Nanobody design review: an Ivy family lysozyme inhibitor

The target was an Ivy family c-type lysozyme inhibitor from Eikenella, possibly a single domain of it.

Target sequence: MKKMFLGLLLILVGFSAPAHGRDVFLWNLVSRQPYKTVWRQSVGNVVKNTDDNWWLKDARGTGTPVQQVVVNRTIYYQASLCEPHNCGDNFILVLINNQRMAAIQFRADGTNRAYGNPNQHELQYLLQLHELKEQQ

Starting nanobody, numbered sequentially along the chain: EVQLVESGGGLVQPGGSLRLSCAASGFIFSIYKMSWVRQAPGKGLEWVSYINDDGSSTNYADSVKGRFTISRDNSKNTLYLQMNSLRAEDTASYYCARTQLLTKKPKVWGQGTLVTVSS

The two are predicted to dock like this:
Amino acid sequence: MKKMFLGLLLILVGFSAPAHGRDVFLWNLVSRQPYKTVWRQSVGNVVKNTDDNWWLKDARGTGTPVQQVVVNRTIYYQASLCEPHNCGDNFILVLINNQRMAAIQFRADGTNRAYGNPNQHELQYLLQLHELKEQQ
Amino acid sequence: EVQLVESGGGLVQPGGSLRLSCAASGFIFSIYKMSWVRQAPGKGLEWVSYINDDGSSTNYADSVKGRFTISRDNSKNTLYLQMNSLRAEDTASYYCARTQLLTKKPKVWGQGTLVTVSS
Repeated sequence: MKKMFLGLLLILVGFSAPAHGRDVFLWNLVSRQPYKTVWRQSVGNVVKNTDDNWWLKDARGTGTPVQQVVVNRTIYYQASLCEPHNCGDNFILVLINNQRMAAIQFRADGTNRAYGNPNQHELQYLLQLHELKEQQ
Repeated sequence: EVQLVESGGGLVQPGGSLRLSCAASGFIFSIYKMSWVRQAPGKGLEWVSYINDDGSSTNYADSVKGRFTISRDNSKNTLYLQMNSLRAEDTASYYCARTQLLTKKPKVWGQGTLVTVSS
């Protein structure tokens, strides 16, 4: 049990340092139901361990913390992952909630591929996000 | 690899018609805005026509408006340009282009198909 500092302060006292902050990453999210099933149905079951998308199966890439976004009145967690040691060439932008996911995988040569049978609102959001990131 | 392959060009007399096709592969065709651009011999690139992702919105350069029709078939990953009432000044290489959503600039281009309008 941690410290209780604040208000009384030491009430929630930290006894050990956490390894990271309070960010949640995609692999944390998809390790739990219902997100585990949602991920597996859309990505995990279509990716083979022997291809260059092996890292997608259990969301084991380098990632960003999830953030909550709204796309056409629907709430999703948004996150990205990239292939370890190949983030410049092979990454995926993801929208996921407790019912479904939508994602686009992008390659440096301009190719891309969808996962989760996304609708057009999801696709447009992800494409716009990708193009904004390219401008940076 | 992204591929945009134009076809349907050729030699045609003034007043004639041609239909250009562009076969797309390597990307999610249905989410991209697409354009036709052309380059007349010795000239710069000229934007010809633009179509949004589902085909519900189109635009044309004034020089082709009323004569050219852009269309797409997302189930076949194909972009089209129907060119009617062709004129000598329509002589150019015609390129299919994948257009960015935010900048509206063509970023990926085909090899082009040559259209020659001559007697």

All structures and binding changes described here were predicted by computation, and none was measured.

1. The first trial combined I28F in CDR1 with L102N in CDR3. Ile28 had nestled against the target's Ile104, Asn112, Arg113 and Ala114, its backbone hydrogen-bonded to Asn112. Leu102 had rested on the target's helical Gln128, Glu131 and Leu132, with a backbone hydrogen bond to Glu131. The variant ranked far worse than the starting design, which remained the current lead. It could not be placed reliably on the target. A phenyl ring may have crowded the first site, or a polar amide may have covered the second poorly.

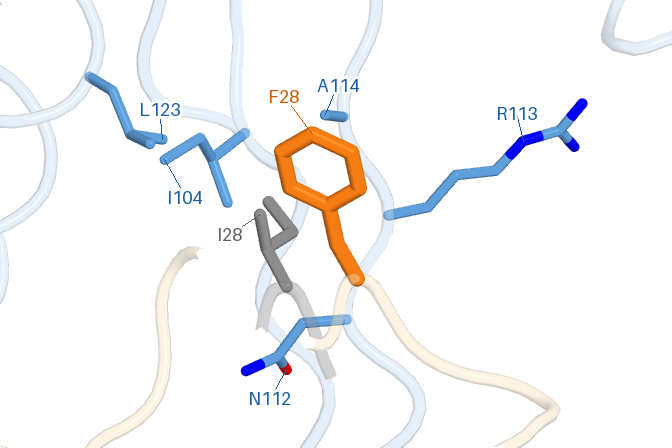
I28F beside target Ile104, Asn112, Arg113, Ala114 and Leu123, with the old side chain gray, the new one orange and the target's residues blue. Here and below, any dashes link polar atoms that lie close in one sampled model; a bond that most other predictions lack is treated as absent in the text.

2. G26E in CDR1 was paired with D53N in CDR2. Gly26 had formed a backbone-to-backbone hydrogen bond with the target's Asn112, and Asp53 a hydrogen bond with its Gln124. The pair came out ahead in the prediction and became the current lead. Glu26 kept the backbone bond and laid its side chain against target Thr111. Asn53 bonded to target Gln120 instead, while the binder's Ser30 lost its own bond to that residue. Either the added packing or the removal of charge at 53 could have accounted for the gain.

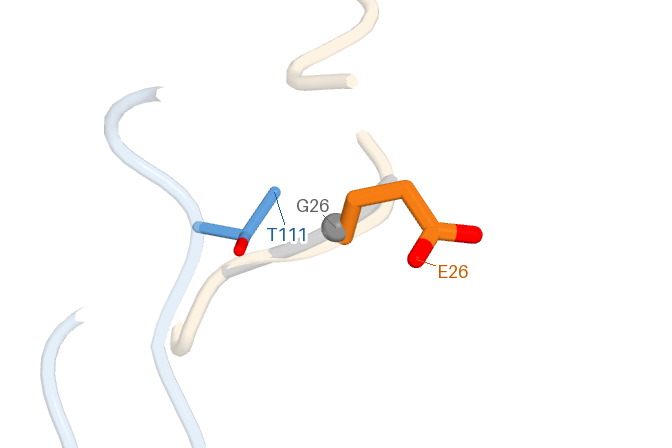
G26E next to target Thr111.

3. R98E and L101S both altered CDR3. Arg98 had hydrogen-bonded to the backbone of target Gly110, while Leu101 had leaned on target Gln128 and bonded through its backbone to Glu131. By the score, the result was far inferior to the current lead. No dependable binding mode emerged. Glutamate cannot donate a hydrogen bond as arginine does, and serine offers little packing surface, so either could have been responsible.

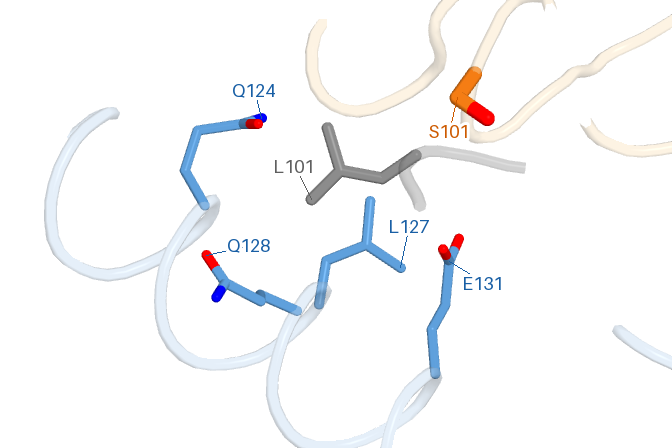
L101S with target Gln124, Leu127, Gln128 and Glu131, the variant overlaid on the earlier pose.

4. I28L and L102P revisited the isoleucine on the target's strands around Ile104 and the leucine on its helix near Leu132. The variant ranked far worse and was dropped. Its placement was uncertain. Leucine branches differently from isoleucine and may have fitted less closely, while proline restricts the loop and lacks the backbone NH that could bond to target Glu131.

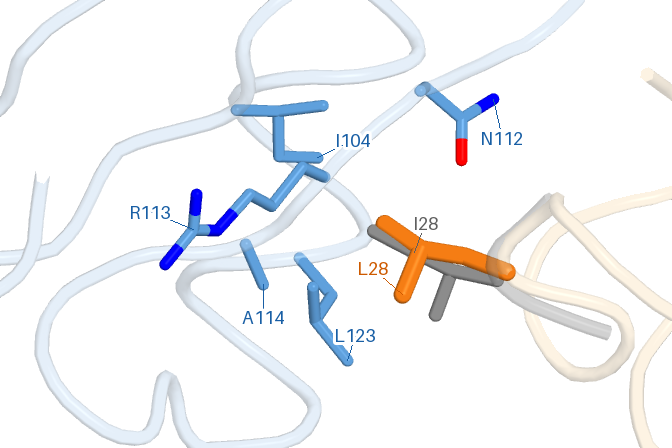
I28L among target Ile104, Asn112, Arg113, Ala114 and Leu123.

5. L101G and L102N replaced both CDR3 leucines, which had together covered the target's Gln128, Glu131 and Leu132. The modelled interface deteriorated sharply, and the current lead stood. Gly101 only grazed target Glu131, Asn102 lay against Gln135, and neither kept its backbone bond to Glu131. The binder's Gln100 also left Glu131, and its Ile31 lost a bond to target Gln124. The leucines had probably steadied the loop against the helix.

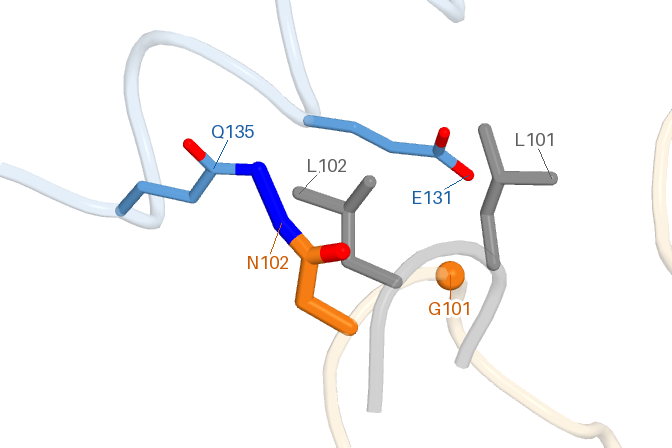
L102N and L101G near target Glu131 and Gln135, the old binder overlaid on the new pose.

6. I31L in CDR1 accompanied L101Y. Ile31 had sat against the target's Leu123 and Leu127, its backbone bonded to Gln124, and Leu101 had contacted target Gln128 and Glu131. This combination came out far behind in the prediction and was discarded. Leu31 kept both leucine contacts and reached target Ile104, but lost the Gln124 bond. Tyr101 retained the old contacts and added target Phe5. The extra packing evidently did not compensate, perhaps because the lost bond had helped position CDR1.

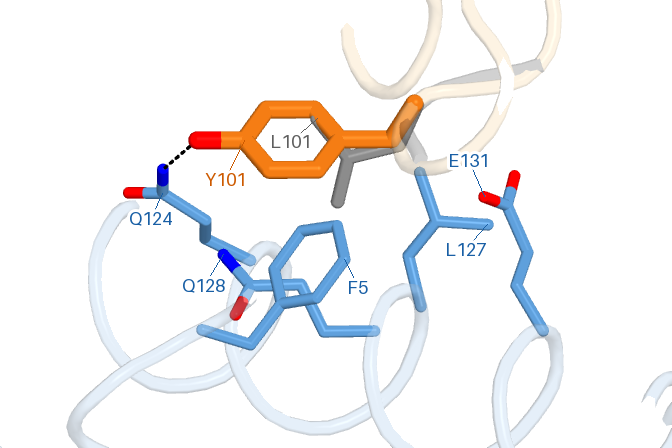
L101Y with target Phe5, Gln124, Leu127, Gln128 and Glu131, the old binder overlaid on the new pose.

7. F27L and Y32K both fell in CDR1. Phe27 had only brushed the target's Gly110 and Asn112, whereas Tyr32 had hydrogen-bonded to Asn112 and rested on Leu127. The variant ranked far below the current lead, which was kept. The model found no convincing arrangement for the complex. Flexible, charged lysine was probably a poor substitute for a ring that linked the target's strand and helix, though the smaller residue at 27 may also have unsettled the loop.

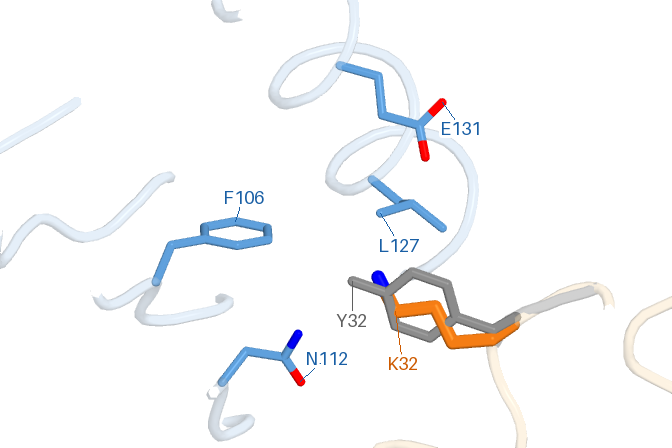
Y32K near target Phe106, Asn112, Leu127 and Glu131, the variant overlaid on the earlier pose.

8. E26G restored the original glycine, alongside Q100L in CDR3. Glu26 had touched target Thr111 and bonded to the Asn112 backbone, and Gln100 had lain against target Glu131. The design was far inferior by the score, so Glu26 and Gln100 stayed. Gly26 preserved the backbone bond but lost Thr111, while Leu100 still met Glu131. The missing packing may have mattered, as may the loss of a polar amide beside the target's carboxylate.

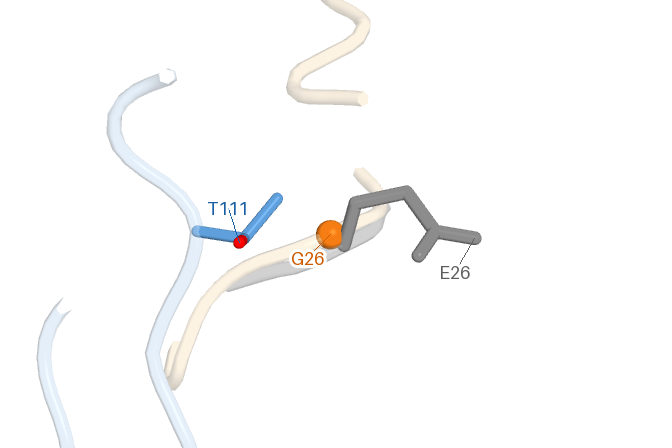
E26G beside target Thr111, the old binder overlaid on the new pose.

9. E26R and N53H replaced the glutamate that lay against target Thr111 and the asparagine bonded to target Gln120. The modelled interface improved, and this design became the current lead. Arg26 kept both the Thr111 contact and the backbone bond to Asn112. His53 settled against target Gln124, and the binder's Ser30 regained its backbone bond to Gln120. Since oppositely charged residues made the same contacts at 26, the packing there probably relied on side-chain length. Those unchanged contacts did not explain the gain, which could have come from the new charge or from the rearrangement around His53.

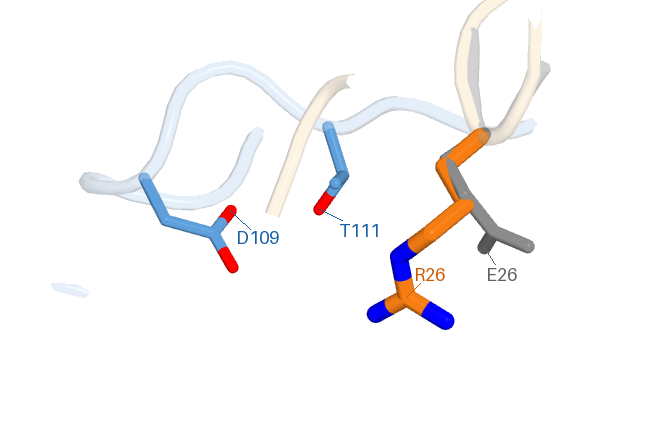
E26R beside target Asp109 and Thr111.

10. F27I was tried with L102I. Phe27 had made glancing contact with the target's Gly110 and Asn112, and Leu102 had covered its Gln128, Glu131 and Leu132. The pair came out far behind the current lead in the prediction and was not kept. Ile27 pressed against Asn112 and Ile102 preserved all the leucine's contacts, but the binder's His53 parted from target Gln124. These small differences did not readily explain so large a drop.

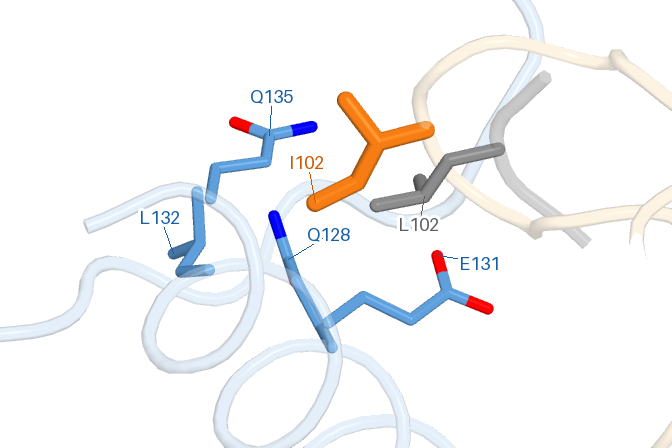
L102I with target Gln128, Glu131, Leu132 and Gln135.

11. I28T and S30L altered two CDR1 residues. Ile28 had occupied the target patch around Ile104 and Ala114, and Ser30 had bonded through its backbone to target Gln120. The variant ranked far worse, leaving the current lead in place. Its position on the target was unresolved. Threonine is branched like isoleucine but smaller and more polar, which probably suited that patch less well, and leucine may have been too bulky at 30.

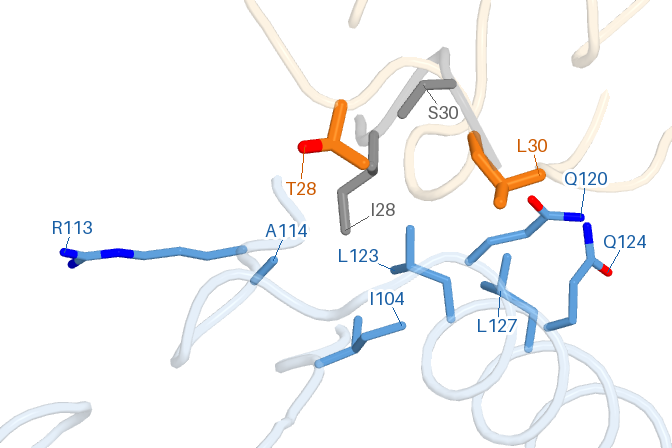
I28T and S30L among target Ile104, Arg113, Ala114, Gln120, Leu123, Gln124 and Leu127.

12. F27Y was combined with I28T. Phe27 had skimmed target Gly110 and Asn112, while Ile28 had made broad contact with the target's strands. By the score this variant was far inferior, and it was set aside. The model could not settle on a placement. The shared I28T cast suspicion on the loss of isoleucine's nonpolar surface, although the added hydroxyl at 27 could not be ruled out.

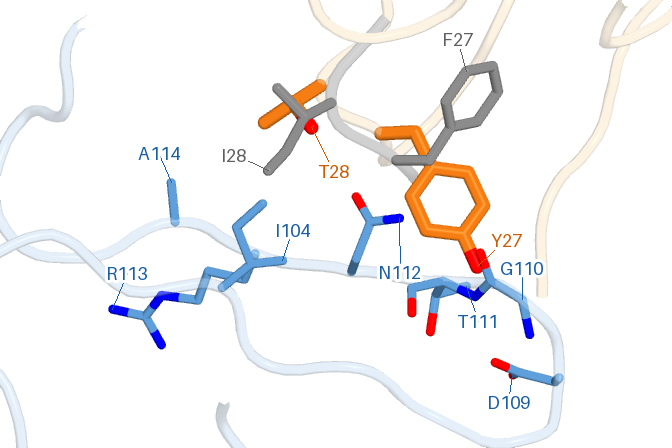
I28T and F27Y near target Ile104 and Asp109 through Ala114, the variant overlaid on the earlier pose.

13. F27L and S30A shortened the phenylalanine near target Gly110 and Asn112 and the serine whose backbone bonded to target Gln120. The modelled interface deteriorated greatly, and neither change was retained. Leu27 just reached Asn112, and Ala30 had no persistent target contact. Further away, the binder's framework Val2 lost target Gly110 and Thr111, and His53 lost Gln124. Such scattered losses suggested that one or both original side chains had supported the shape of CDR1.

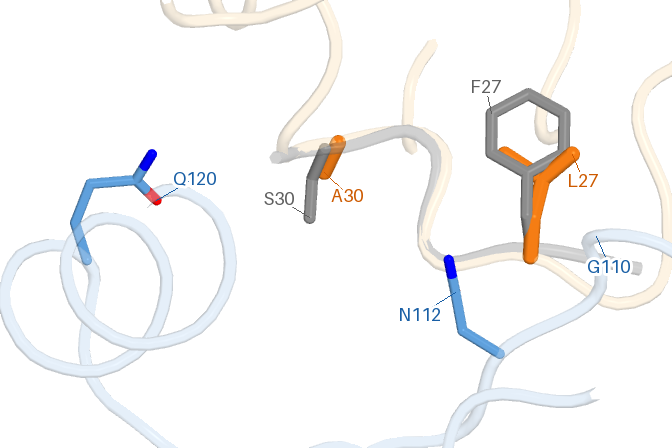
F27L and S30A with target Gly110, Asn112 and Gln120.

14. S57Y in CDR2 was paired with L101G. Ser57 had made no lasting contact with the target, whereas Leu101 had met its Gln128 and Glu131. The design ranked far worse than the current lead and was dropped. Tyr57 also stayed clear of the target, and Gly101 kept the Glu131 bond but lost Gln128. In CDR1, Arg26 lost target Thr111, Ile28 lost Arg113, and Ser30 lost its Gln120 bond. Removing the leucine was the likelier cause, perhaps by letting the binder shift, but it was not tested alone.

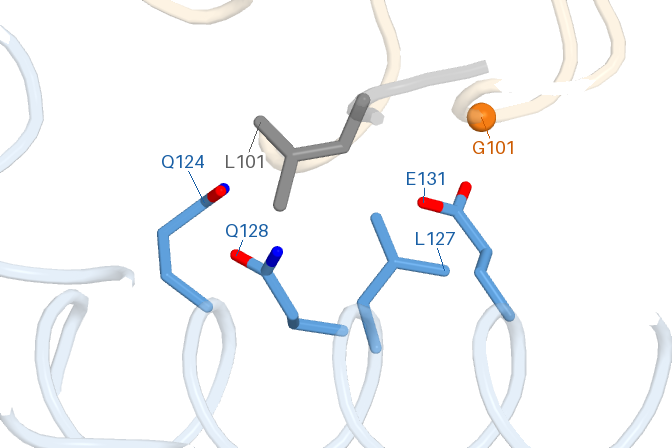
L101G near target Gln124, Leu127, Gln128 and Glu131.

15. S30Y and Y32R replaced the serine bonded to target Gln120 and the tyrosine spanning target Asn112 and Leu127. The prediction put this variant far behind, and the current lead held. No trustworthy complex was obtained. A large ring may not have fitted at 30, and arginine, although able to hydrogen-bond, probably could not reproduce tyrosine's packing against Leu127.

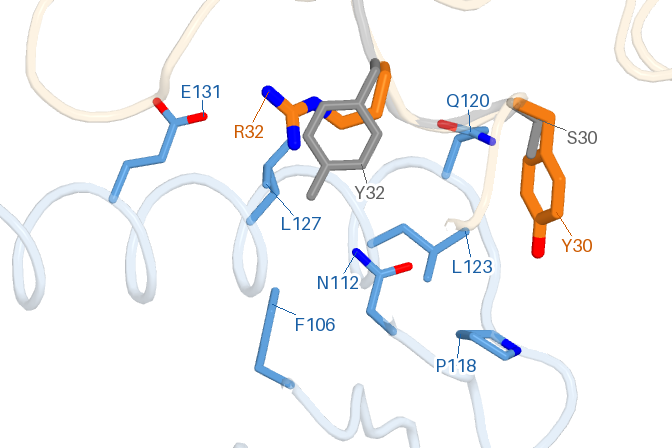
Y32R and S30Y near target Phe106, Asn112, Pro118, Gln120, Leu123, Leu127 and Glu131, the variant overlaid on the earlier pose.

16. Y32D came with R98Q. Both original residues had hydrogen-bonded to the target's strand, Tyr32 to Asn112 and Arg98 to the Gly110 backbone, and Tyr32 had also touched Leu127. The result was far inferior by the score and was not carried forward. Its binding mode was unclear. Both replacements were shorter and may have failed to reach their partners, and aspartate offered no ring to cover Leu127.

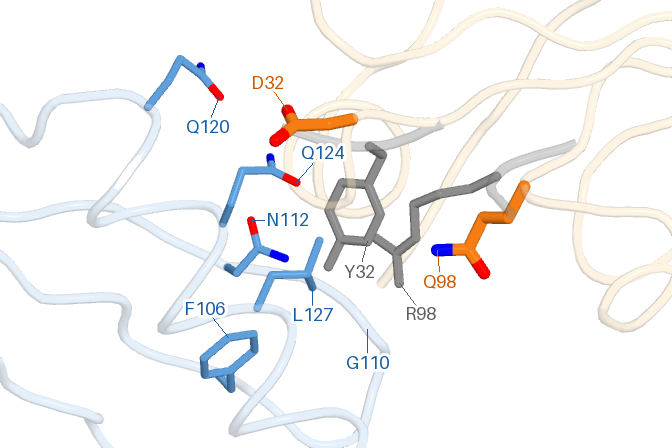
Y32D and R98Q with target Phe106, Gly110, Asn112, Gln120, Gln124 and Leu127, the variant overlaid on the earlier pose.

17. I31S and L102K replaced the isoleucine against target Leu123 and Leu127 and the leucine against target Gln128, Glu131 and Leu132. The variant ranked far worse, and the current lead was unchanged. It could not be positioned with confidence. Lysine might in principle pair with Glu131, but the two changes probably gave up too much close nonpolar contact along the helix.

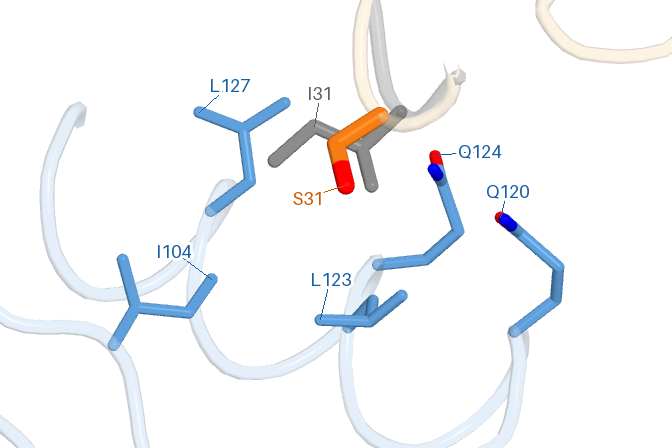
I31S near target Ile104, Gln120, Leu123, Gln124 and Leu127, the variant overlaid on the earlier pose.

The best design was that of trial 9, which differed from the start by G26R and D53H. It ranked far better than the starting design, and its interface was predicted with moderate confidence. Its model also showed hydrogen bonds from the binder's Glu1 backbone to target Asp109 and from its Gln100 to target Glu134.

Final sequence: EVQLVESGGGLVQPGGSLRLSCAASRFIFSIYKMSWVRQAPGKGLEWVSYINHDGSSTNYADSVKGRFTISRDNSKNTLYLQMNSLRAEDTASYYCARTQLLTKKPKVWGQGTLVTVSS

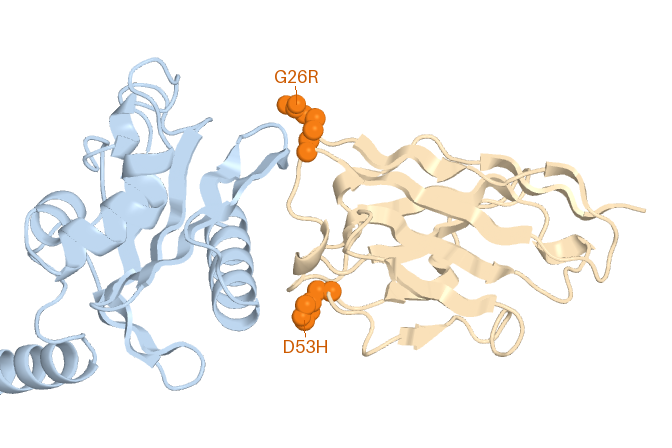
The final complex, with the target pale blue, the binder pale orange and the side chains that differ from the start as orange spheres.

Against this target, the predictions favored a binder that spanned the strand around Asn112 and the helix from Gln120 to Leu132. Every trial changed two residues, so preferences at single positions remain inferences. On the strand side, they favored the binder's branched, nonpolar Ile28 against target Ile104 and Ala114, and the long hydrogen-bond donor Arg98 at the Gly110 backbone. The hydroxyl-bearing ring of Tyr32 bridged target Asn112 and Leu127. Along the helix, they favored aliphatic binder side chains at Ile31, Leu101 and Leu102, whose backbones also bonded to target Gln124 or Glu131, with polar Gln100 beside them. Aromatic Phe27 and small Ser30 were best kept, possibly for loop shape.

The predicted gains came from a long side chain at binder position 26, against target Thr111, together with a non-acidic polar residue at 53, near target Gln120 and Gln124. The predictions disfavored shrinking the central binder residues, making the nonpolar ones polar or charged, or adding bulk at 28, 30 or 101. Even exchanges between leucine and isoleucine appeared only in designs that ranked far worse.